Side-chain substitutions in a nanobody against a DUF7662 domain

The binder covers a surface of mixed character on the DUF7662 domain-containing protein from Phenylobacterium sp.: a helix bearing acidic and basic side chains, and an adjoining loop that presents histidine, alanine and leucine. The binder is a 125-residue nanobody. All structures are computed models, and the binding outcomes are predictions drawn from them rather than measurements.

Target sequence: MGKYDPLRAYLRRKRGEPVELSFDDLERILHALLPKGAQHHDWWSNDVADDAKTVQHHAWLDAGYEATLLPGERVSFRRRSPPA

Starting binder sequence: DVQLVESGGGLVNPGGSLRLSCAASGRIFSSNGMGWFRQAPGKEREFVVAIGSDDFKYDAVSLEGRFTISRDNAKNTVYLQINSLRPEDTAVYYCASKEEKPKYLRSFIRSLKYWGQGTLVTVSS

Predicted starting complex, target first:
């Protein structure tokens, strides 16, 4: 079981509804702590190759969401738009 | 005026078990969110396990459940049970506590205010 699998499952249950979560909310969903890197926008990037070394992006991208880091240790998850 | 004191470290054989204690004093209560961290020589301090004020538990998936946190509010103490010890578990183990009544919801790490001095665990190779 991957560290971020619980986030993917959580977001899939939201079925495309917009979601905003604090880091505290996220850590409770994960039963684990976010790394220090999560303080940086790059950690939440949505433009990653499928073979990327990082596993956290698949948690929200595979659930059909894009993530945006907000001020105050919060993250907005919104439905990923299909390509034009 | 707050103190966290770890104890229980020492030299152990691979495959063994060890229980570390963290006694809290001053204005810290063990019902605050508390966690265990470790730092091996030449490495950054890393998260091991934590327990929230509501007994919600957090762990590091990479440690495969070998580390268990518990607490005894009557003794104002938290414990770290380490099982199936491996040489790579050799480190200084630190206890840390969240501040009382934090003003904002933050990540667990950003909420930590108090740290103990650490206790050394050495697993023979």
């Amino acid at each position: 079981m991957g560290k971020y699998d619980p986030l993917r499952a959580y977001l899939r249950r939201k079925r495309g509804e917009p979601v905003e979560l604090s880091f505290d909310d996220l850590e409770r969903i994960l039963h684990a702590l976010l790394p220090k890197g999560a303080q940086h926008h790059d950690w939440w990037s949505n433009d990653v190759a499928d073979d990327a070394k990082t596993v956290q992006h698949h948690a929200w991208l595979d659930a059909g969401y894009e993530a945006t880091l907000l001020p105050g240790e919060r993250v907005s998850f919104r439905r990923r738009s299909p390509p034009a | 005026d707050v103190q966290l004191v770890e104890s229980g470290g020492g030299l152990v054989n691979p495959g063994g078990s060890l229980r570390l204690s963290c006694a809290a004093s001053g204005r810290i209560f063990s019902s605050n969110g508390m966690g265990w961290f470790r730092q091996a020589p030449g490495k950054e301090r890393e998260f091991v396990v934590a327990i929230g004020s509501d007994d919600f538990k957090y762990d590091a998936v990479s440690l495969e459940g070998r580390f268990t946190i518990s607490r005894d509010n009557a003794k104002n103490t938290v414990y770290l049970q380490i099982n199936s010890l491996r040489p790579e578990d050799t480190a200084v183990y630190y206890c840390a506590s969240k501040e009382e009544k934090p003003k904002y919801l933050r990540s667990f790490i950003r909420s930590l205010k108090y740290w103990g001095q650490g206790t050394l665990v050495t697993v023979s190779s």

Numbering is sequential along each chain. At the start, the binder's CDR2 loop lies against target Arg28 and His31, while CDR3 reaches Phe23, Glu27, Leu33 and Glu73. Each trial makes one substitution in the working design, the best sequence so far.

When lysine is introduced in place of binder Leu105, in CDR3, predicted binding is weakened. The leucine only grazes target Asp24, and the variant has no reliable binding pose. Although lysine could in principle pair with aspartate, the result suggests that this position prefers a nonpolar side chain.

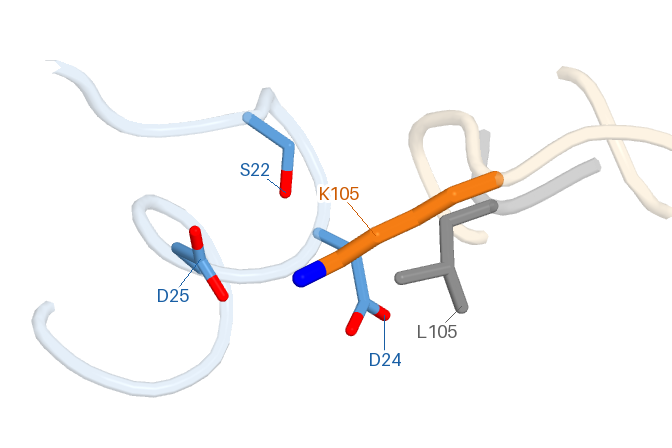
Lysine (new side chain, orange) in place of Leu105 (old, gray), laid onto the earlier pose near target Ser22, Asp24 and Asp25 (blue). Only one of the repeated predictions is pictured each time, with dashes for its possible hydrogen bonds; the text counts only contacts that most of the models share.

Once histidine stands in place of binder Tyr58, in CDR2, the nanobody is predicted to be a much weaker binder. The tyrosine lies against target Glu27, Arg28, His31, Ala32 and Leu33, bridging helix and loop. The variant cannot be placed with confidence, perhaps because the smaller, more polar ring covers that surface poorly.

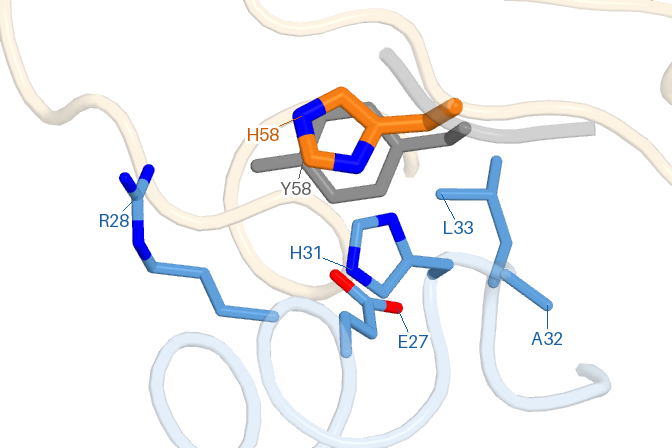
Histidine in place of Tyr58, laid onto the earlier pose with target Glu27, Arg28, His31 and Leu33.

The binder bearing arginine in place of Leu105 is modeled to engage the target far less tightly than the working design does. The leucine's light touch on target Asp24 gives way to an uncertain pose. As with lysine, a long, positively charged side chain appears unsuitable despite the nearby acid.

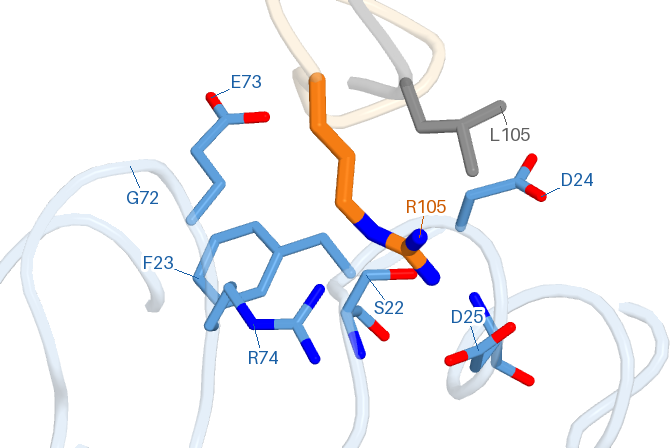
Arginine in place of Leu105, laid onto the earlier pose near target Asp24, Asp25 and Glu73.

Tryptophan in place of binder Phe56, in CDR2, is expected to weaken the complex. Phenylalanine rests against target Arg28 and His31, whose flat side chains make good partners for an aromatic ring. Tryptophan is also aromatic but yields no dependable pose, so its extra bulk may not fit.

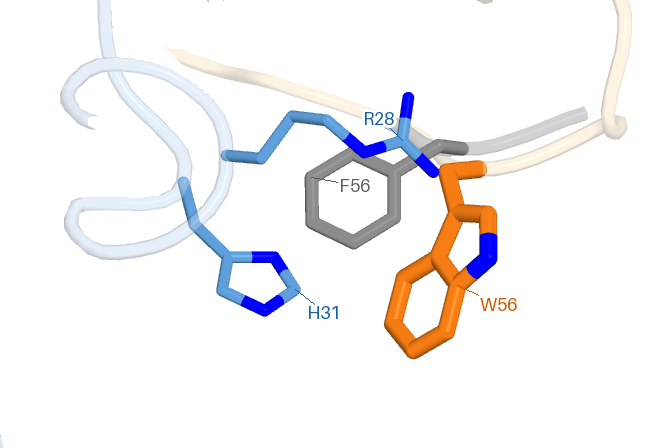
Tryptophan in place of Phe56, laid onto the earlier pose with target Arg28 and His31.

For serine in place of binder Asp54, also in CDR2, predicted binding is sharply down. The aspartate forms a salt bridge with target Arg28, which a neutral hydroxyl cannot reproduce. The variant's position on the target is unresolved, and the loss of charge is a plausible cause.

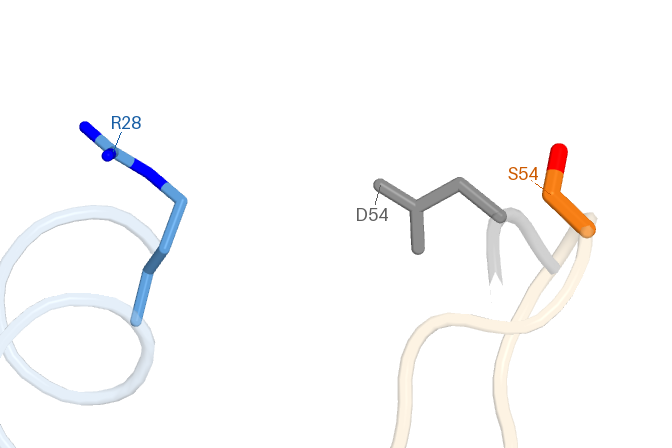
Serine in place of Asp54, with target Arg28.

When methionine is introduced in place of binder Arg106, in CDR3, computed binding is weakened. The arginine only brushes target Asp24 and Glu73, and the variant lacks a trustworthy pose. Both target residues are acidic, so a positive charge may help here even without close contact.

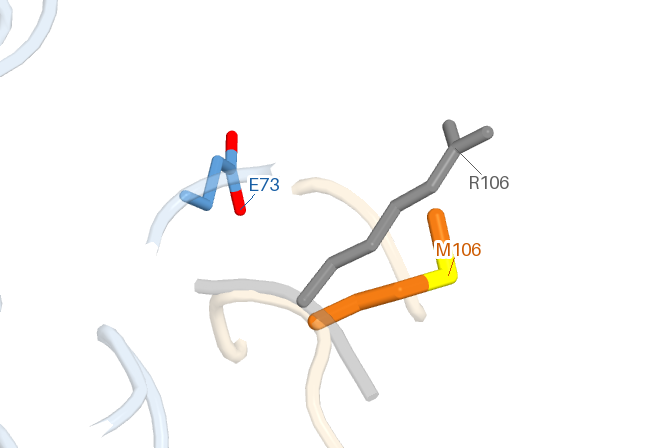
Methionine in place of Arg106, with target Glu73.

With valine in place of binder Tyr58, the nanobody becomes a far weaker binder in the prediction. No well-defined pose replaces the tyrosine's broad contact from target Glu27 to Leu33. Valine is hydrophobic but short and branched, which suggests that nonpolar character alone is insufficient.

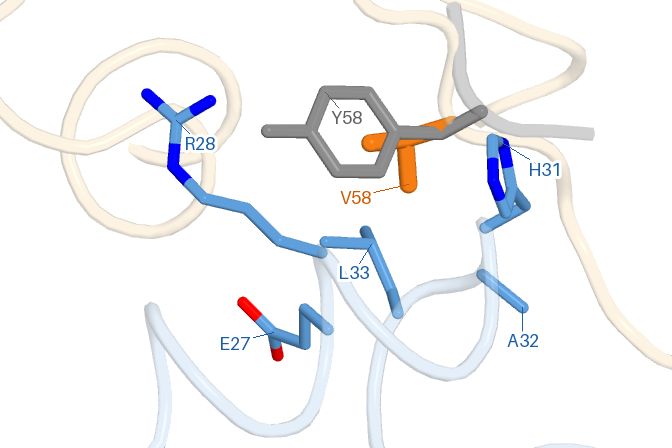
Valine in place of Tyr58, with target Glu27, Arg28, His31 and Leu33.

The binder carrying threonine in place of Asp54 is predicted to hold the target much less tightly than the working design does. Like serine, threonine offers target Arg28 a hydroxyl instead of a charged partner, and the pose again becomes uncertain. Hydrogen-bonding ability apparently does not compensate for the carboxylate.

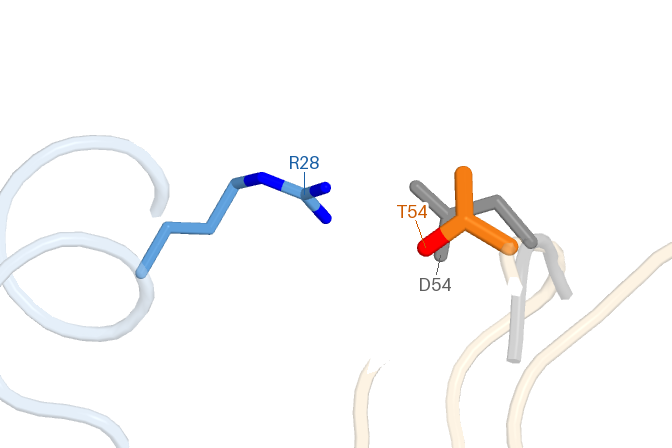
Threonine in place of Asp54, laid onto the earlier pose with target Arg28.

Isoleucine in place of binder Leu112, in CDR3, is expected to strengthen the complex. Neither side chain makes steady contact with the target, but the pose shifts. Binder Asp59 and the framework residue Val61 gain backbone hydrogen bonds with target Leu33, and Val61 also settles against Tyr4. Meanwhile, binder Asp54 loses its salt bridge with Arg28, and Tyr58 leaves Ala32 and Leu33. The benefit is presumably indirect, with branching closer to the backbone altering how CDR3 sits. Ile112 enters the working design.

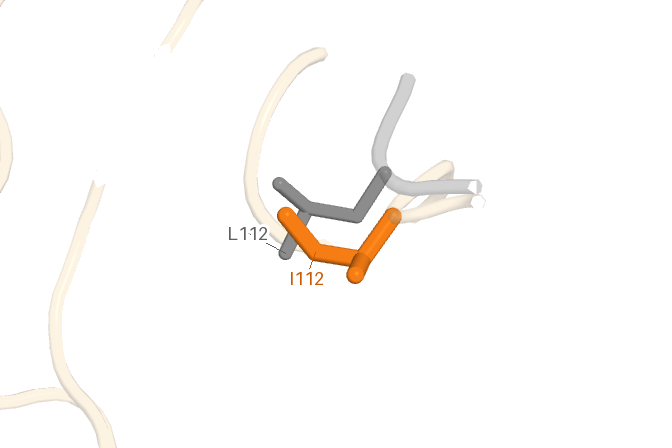
Isoleucine in place of Leu112, with the old binder laid onto the new pose and no target residue close enough to draw.

For serine in place of binder Tyr58, predicted binding falls steeply. In the shifted pose, the tyrosine hydrogen-bonds to target Arg28 and lies against Arg28 and His31. Serine keeps a hydroxyl but lacks the ring and its reach, and gives no credible pose. Together with histidine and valine, this points to a need for the full tyrosine side chain.

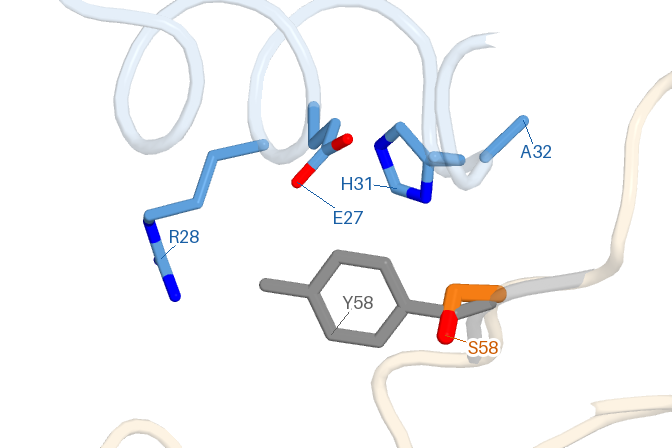
Serine in place of Tyr58, laid onto the earlier pose with target Glu27, Arg28, His31 and Ala32.

When asparagine is introduced in place of binder Tyr104, in CDR3, modeled binding is weakened. The tyrosine spans target Asp24 and Arg28, one helical turn apart. Asparagine stays against Asp24 and adds a hydrogen bond to it, but no longer reaches Arg28. The new bond seems to be worth less than the lost packing.

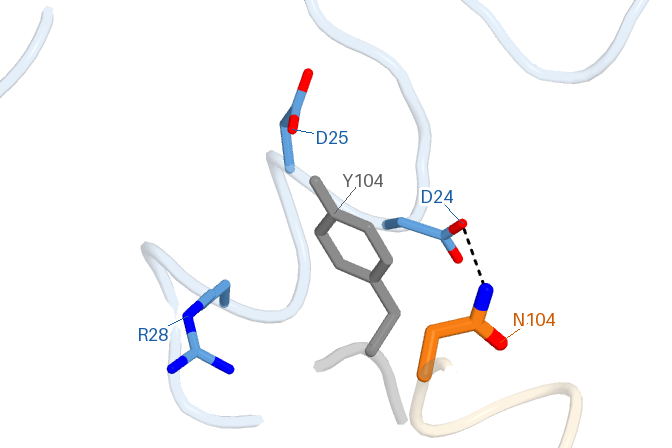
Asparagine in place of Tyr104, with target Asp24, Asp25 and Arg28.

Once valine stands in place of binder Pro102, in CDR3, the nanobody is predicted to be a tighter binder. Neither residue touches the target consistently. The salt bridge between binder Asp54 and target Arg28 returns, while binder Val61 gives up its contact with Tyr4 and its backbone bond to Leu33. Removing proline's backbone constraint may let the loop settle more favorably. Val102 is carried forward alongside Ile112.

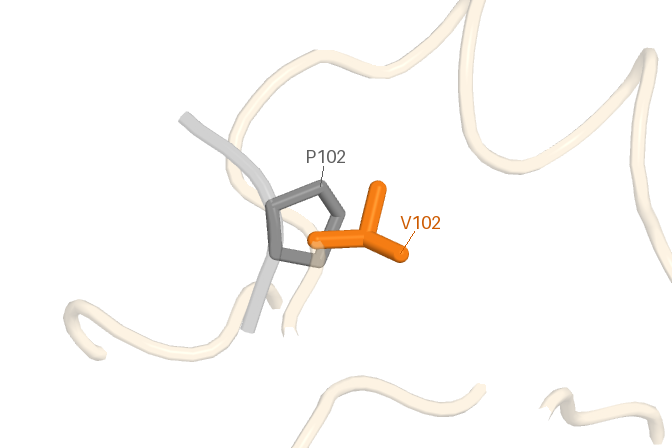
Valine in place of Pro102, with no target residue close enough to draw.

The binder bearing leucine in place of Phe56 is computed to engage the target far less tightly than the working design does. The ring covers target Arg28 and His31, whereas leucine only skims His31, and neighboring binder Lys57 loses its backbone hydrogen bond to that histidine. New contacts of binder Val61 with Tyr4 and Arg106 with Leu33 do not compensate. The flat ring probably helps seat this part of CDR2.

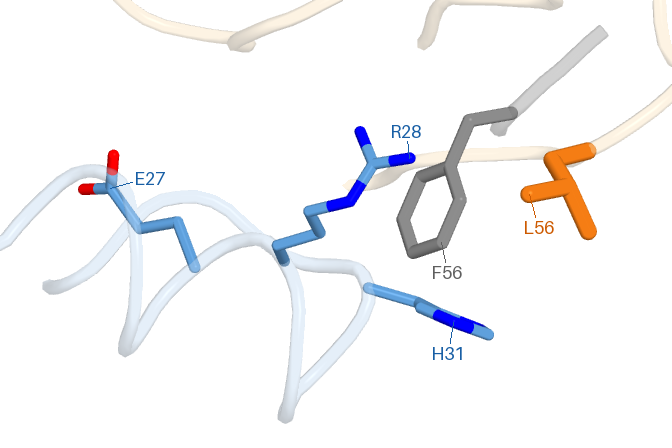
Leucine in place of Phe56, with target Glu27, Arg28 and His31.

Glutamine in place of binder Tyr104 is expected to weaken the complex greatly. It retains the contact with target Asp24 but loses the one with Arg28. Although longer than asparagine, a flexible amide appears to be no replacement for an aromatic face against the arginine.

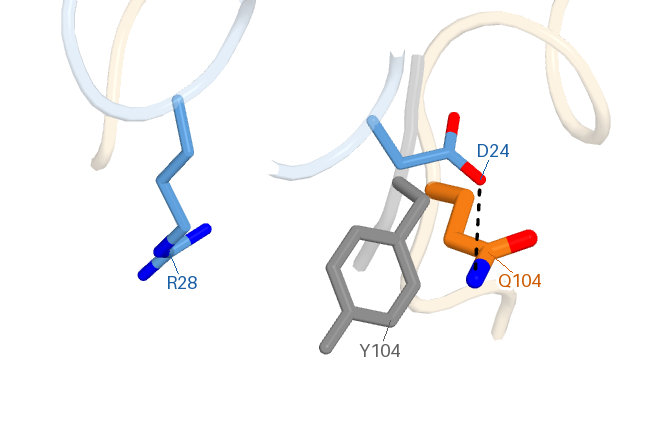
Glutamine in place of Tyr104, with target Asp24 and Arg28.

For alanine in place of binder Tyr104, predicted binding is down. Even a methyl group still meets target Asp24, but Arg28 is out of reach. Loss of the arginine contact is common to asparagine, glutamine and alanine and is the likely shared cost. The contacts do not explain why glutamine carries a larger penalty.

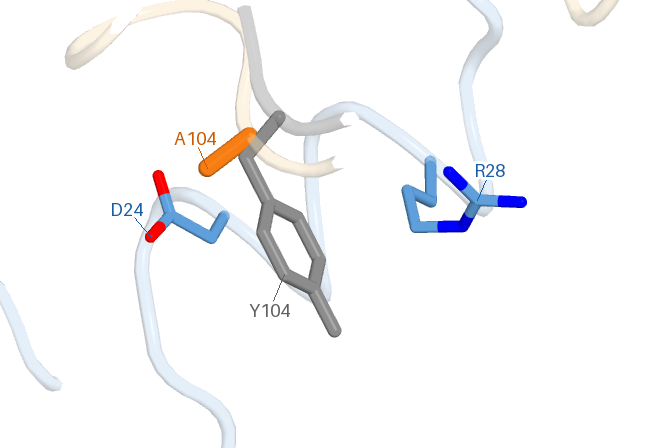
Alanine in place of Tyr104, with target Asp24 and Arg28.

When tryptophan is introduced in place of binder Asp54, predicted binding is severely weakened. A large neutral ring replaces the salt-bridge partner of target Arg28, and no convincing pose emerges. Aromatic side chains suit this arginine from other binder positions, but this one appears to call for a small acid.

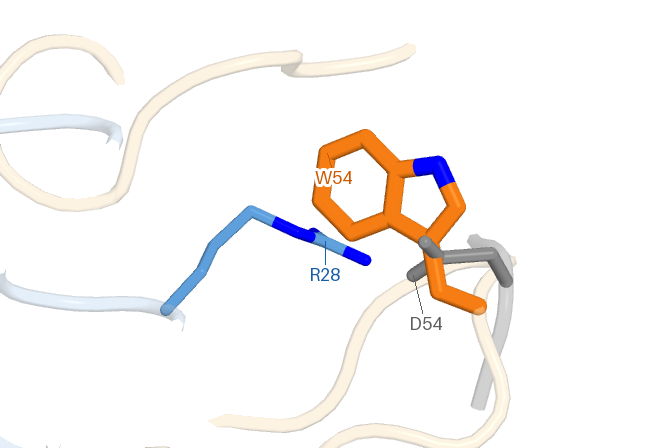
Tryptophan in place of Asp54, laid onto the earlier pose with target Arg28.

With asparagine in place of binder Phe56, the nanobody is expected to be a much weaker binder. The small polar amide offers little of the surface that phenylalanine lays against target Arg28 and His31, and the pose is poorly determined. Taken with tryptophan and leucine, this suggests that both ring shape and size matter.

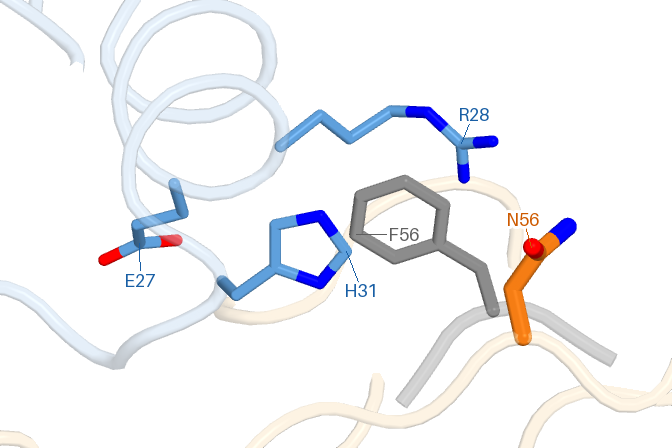
Asparagine in place of Phe56, laid onto the earlier pose with target Glu27, Arg28 and His31.

The binder bearing isoleucine in place of Leu105 is predicted to engage the target more tightly than the working design does. By this stage the leucine rests on target Leu33, and isoleucine keeps that contact while adding Glu27. Elsewhere, binder Val61 meets Tyr4, Lys103 meets Arg28 and Arg106 meets Leu33. Unlike lysine and arginine, isoleucine preserves the nonpolar character of the position, and its branching may fit the junction of helix and loop more closely. Ile105 joins the working design.

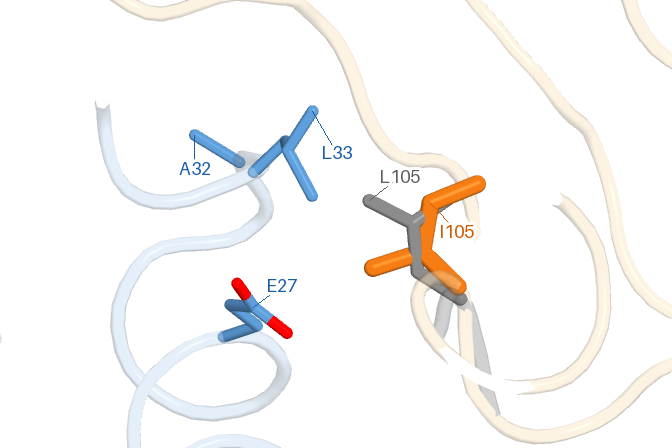
Isoleucine in place of Leu105, with target Glu27, Ala32 and Leu33.

Isoleucine in place of binder Asp54 is expected to weaken the complex. The salt bridge with target Arg28 disappears, and isoleucine finds no lasting contact. Binder Phe56 also lifts off Arg28 and His31, and Lys57 loses its backbone bond to His31. Binder Val61 gains a backbone bond to Leu33 and a contact with Pro35, which may soften the loss. The aspartate seems to help hold CDR2 in position, although the earlier improvement with Ile112 indicates that its salt bridge need not form in every favorable pose.

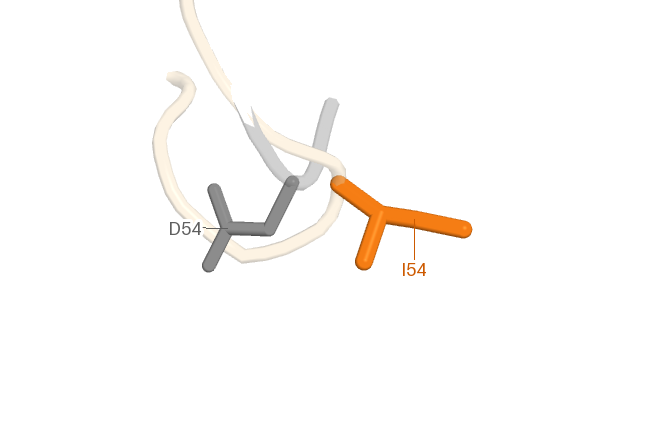
Isoleucine in place of Asp54, with the old binder laid onto the new pose and no target residue close enough to draw.

The best design overall combines Val102, Ile105 and Ile112, all in CDR3. It is predicted to bind far better than the starting design, and its interface is modeled with confidence.

Final binder sequence: DVQLVESGGGLVNPGGSLRLSCAASGRIFSSNGMGWFRQAPGKEREFVVAIGSDDFKYDAVSLEGRFTISRDNAKNTVYLQINSLRPEDTAVYYCASKEEKVKYIRSFIRSIKYWGQGTLVTVSS

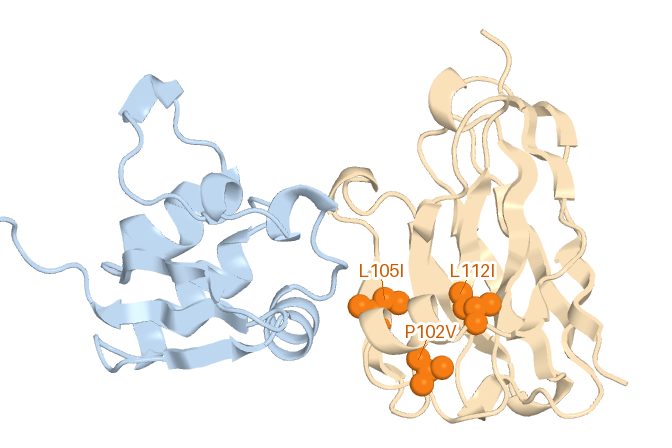
The final complex, with the target pale blue, the binder pale orange and the side chains that differ from the start as orange spheres.

The predictions favor a binder that surrounds target Arg28 with an acid at binder position 54, phenylalanine at 56, and tyrosines at 58 and 104. Phe56 and Tyr58 also cover target His31, while backbone hydrogen bonds from binder Lys57 to His31 and from Asp59 to His31 and Leu33 secure the target's loop. Target Leu33 is best met by nonpolar side chains, here binder Phe47, Ile105 and Ile109, although only position 105 is varied among these. A positive charge is favored at binder position 106, where arginine finally pairs with target Glu27. Untested salt bridges from binder Arg110 to target Glu73 and from Glu44 to Lys36 complete the charged contacts.

The models disfavor neutral residues at binder positions 54 and 106, positive charge at 105, smaller side chains at 56, 58 and 104, and a larger ring at 56. They favor keeping those aromatic and charged contacts intact while using branched nonpolar residues in CDR3, both against the target at position 105 and away from it at 102 and 112.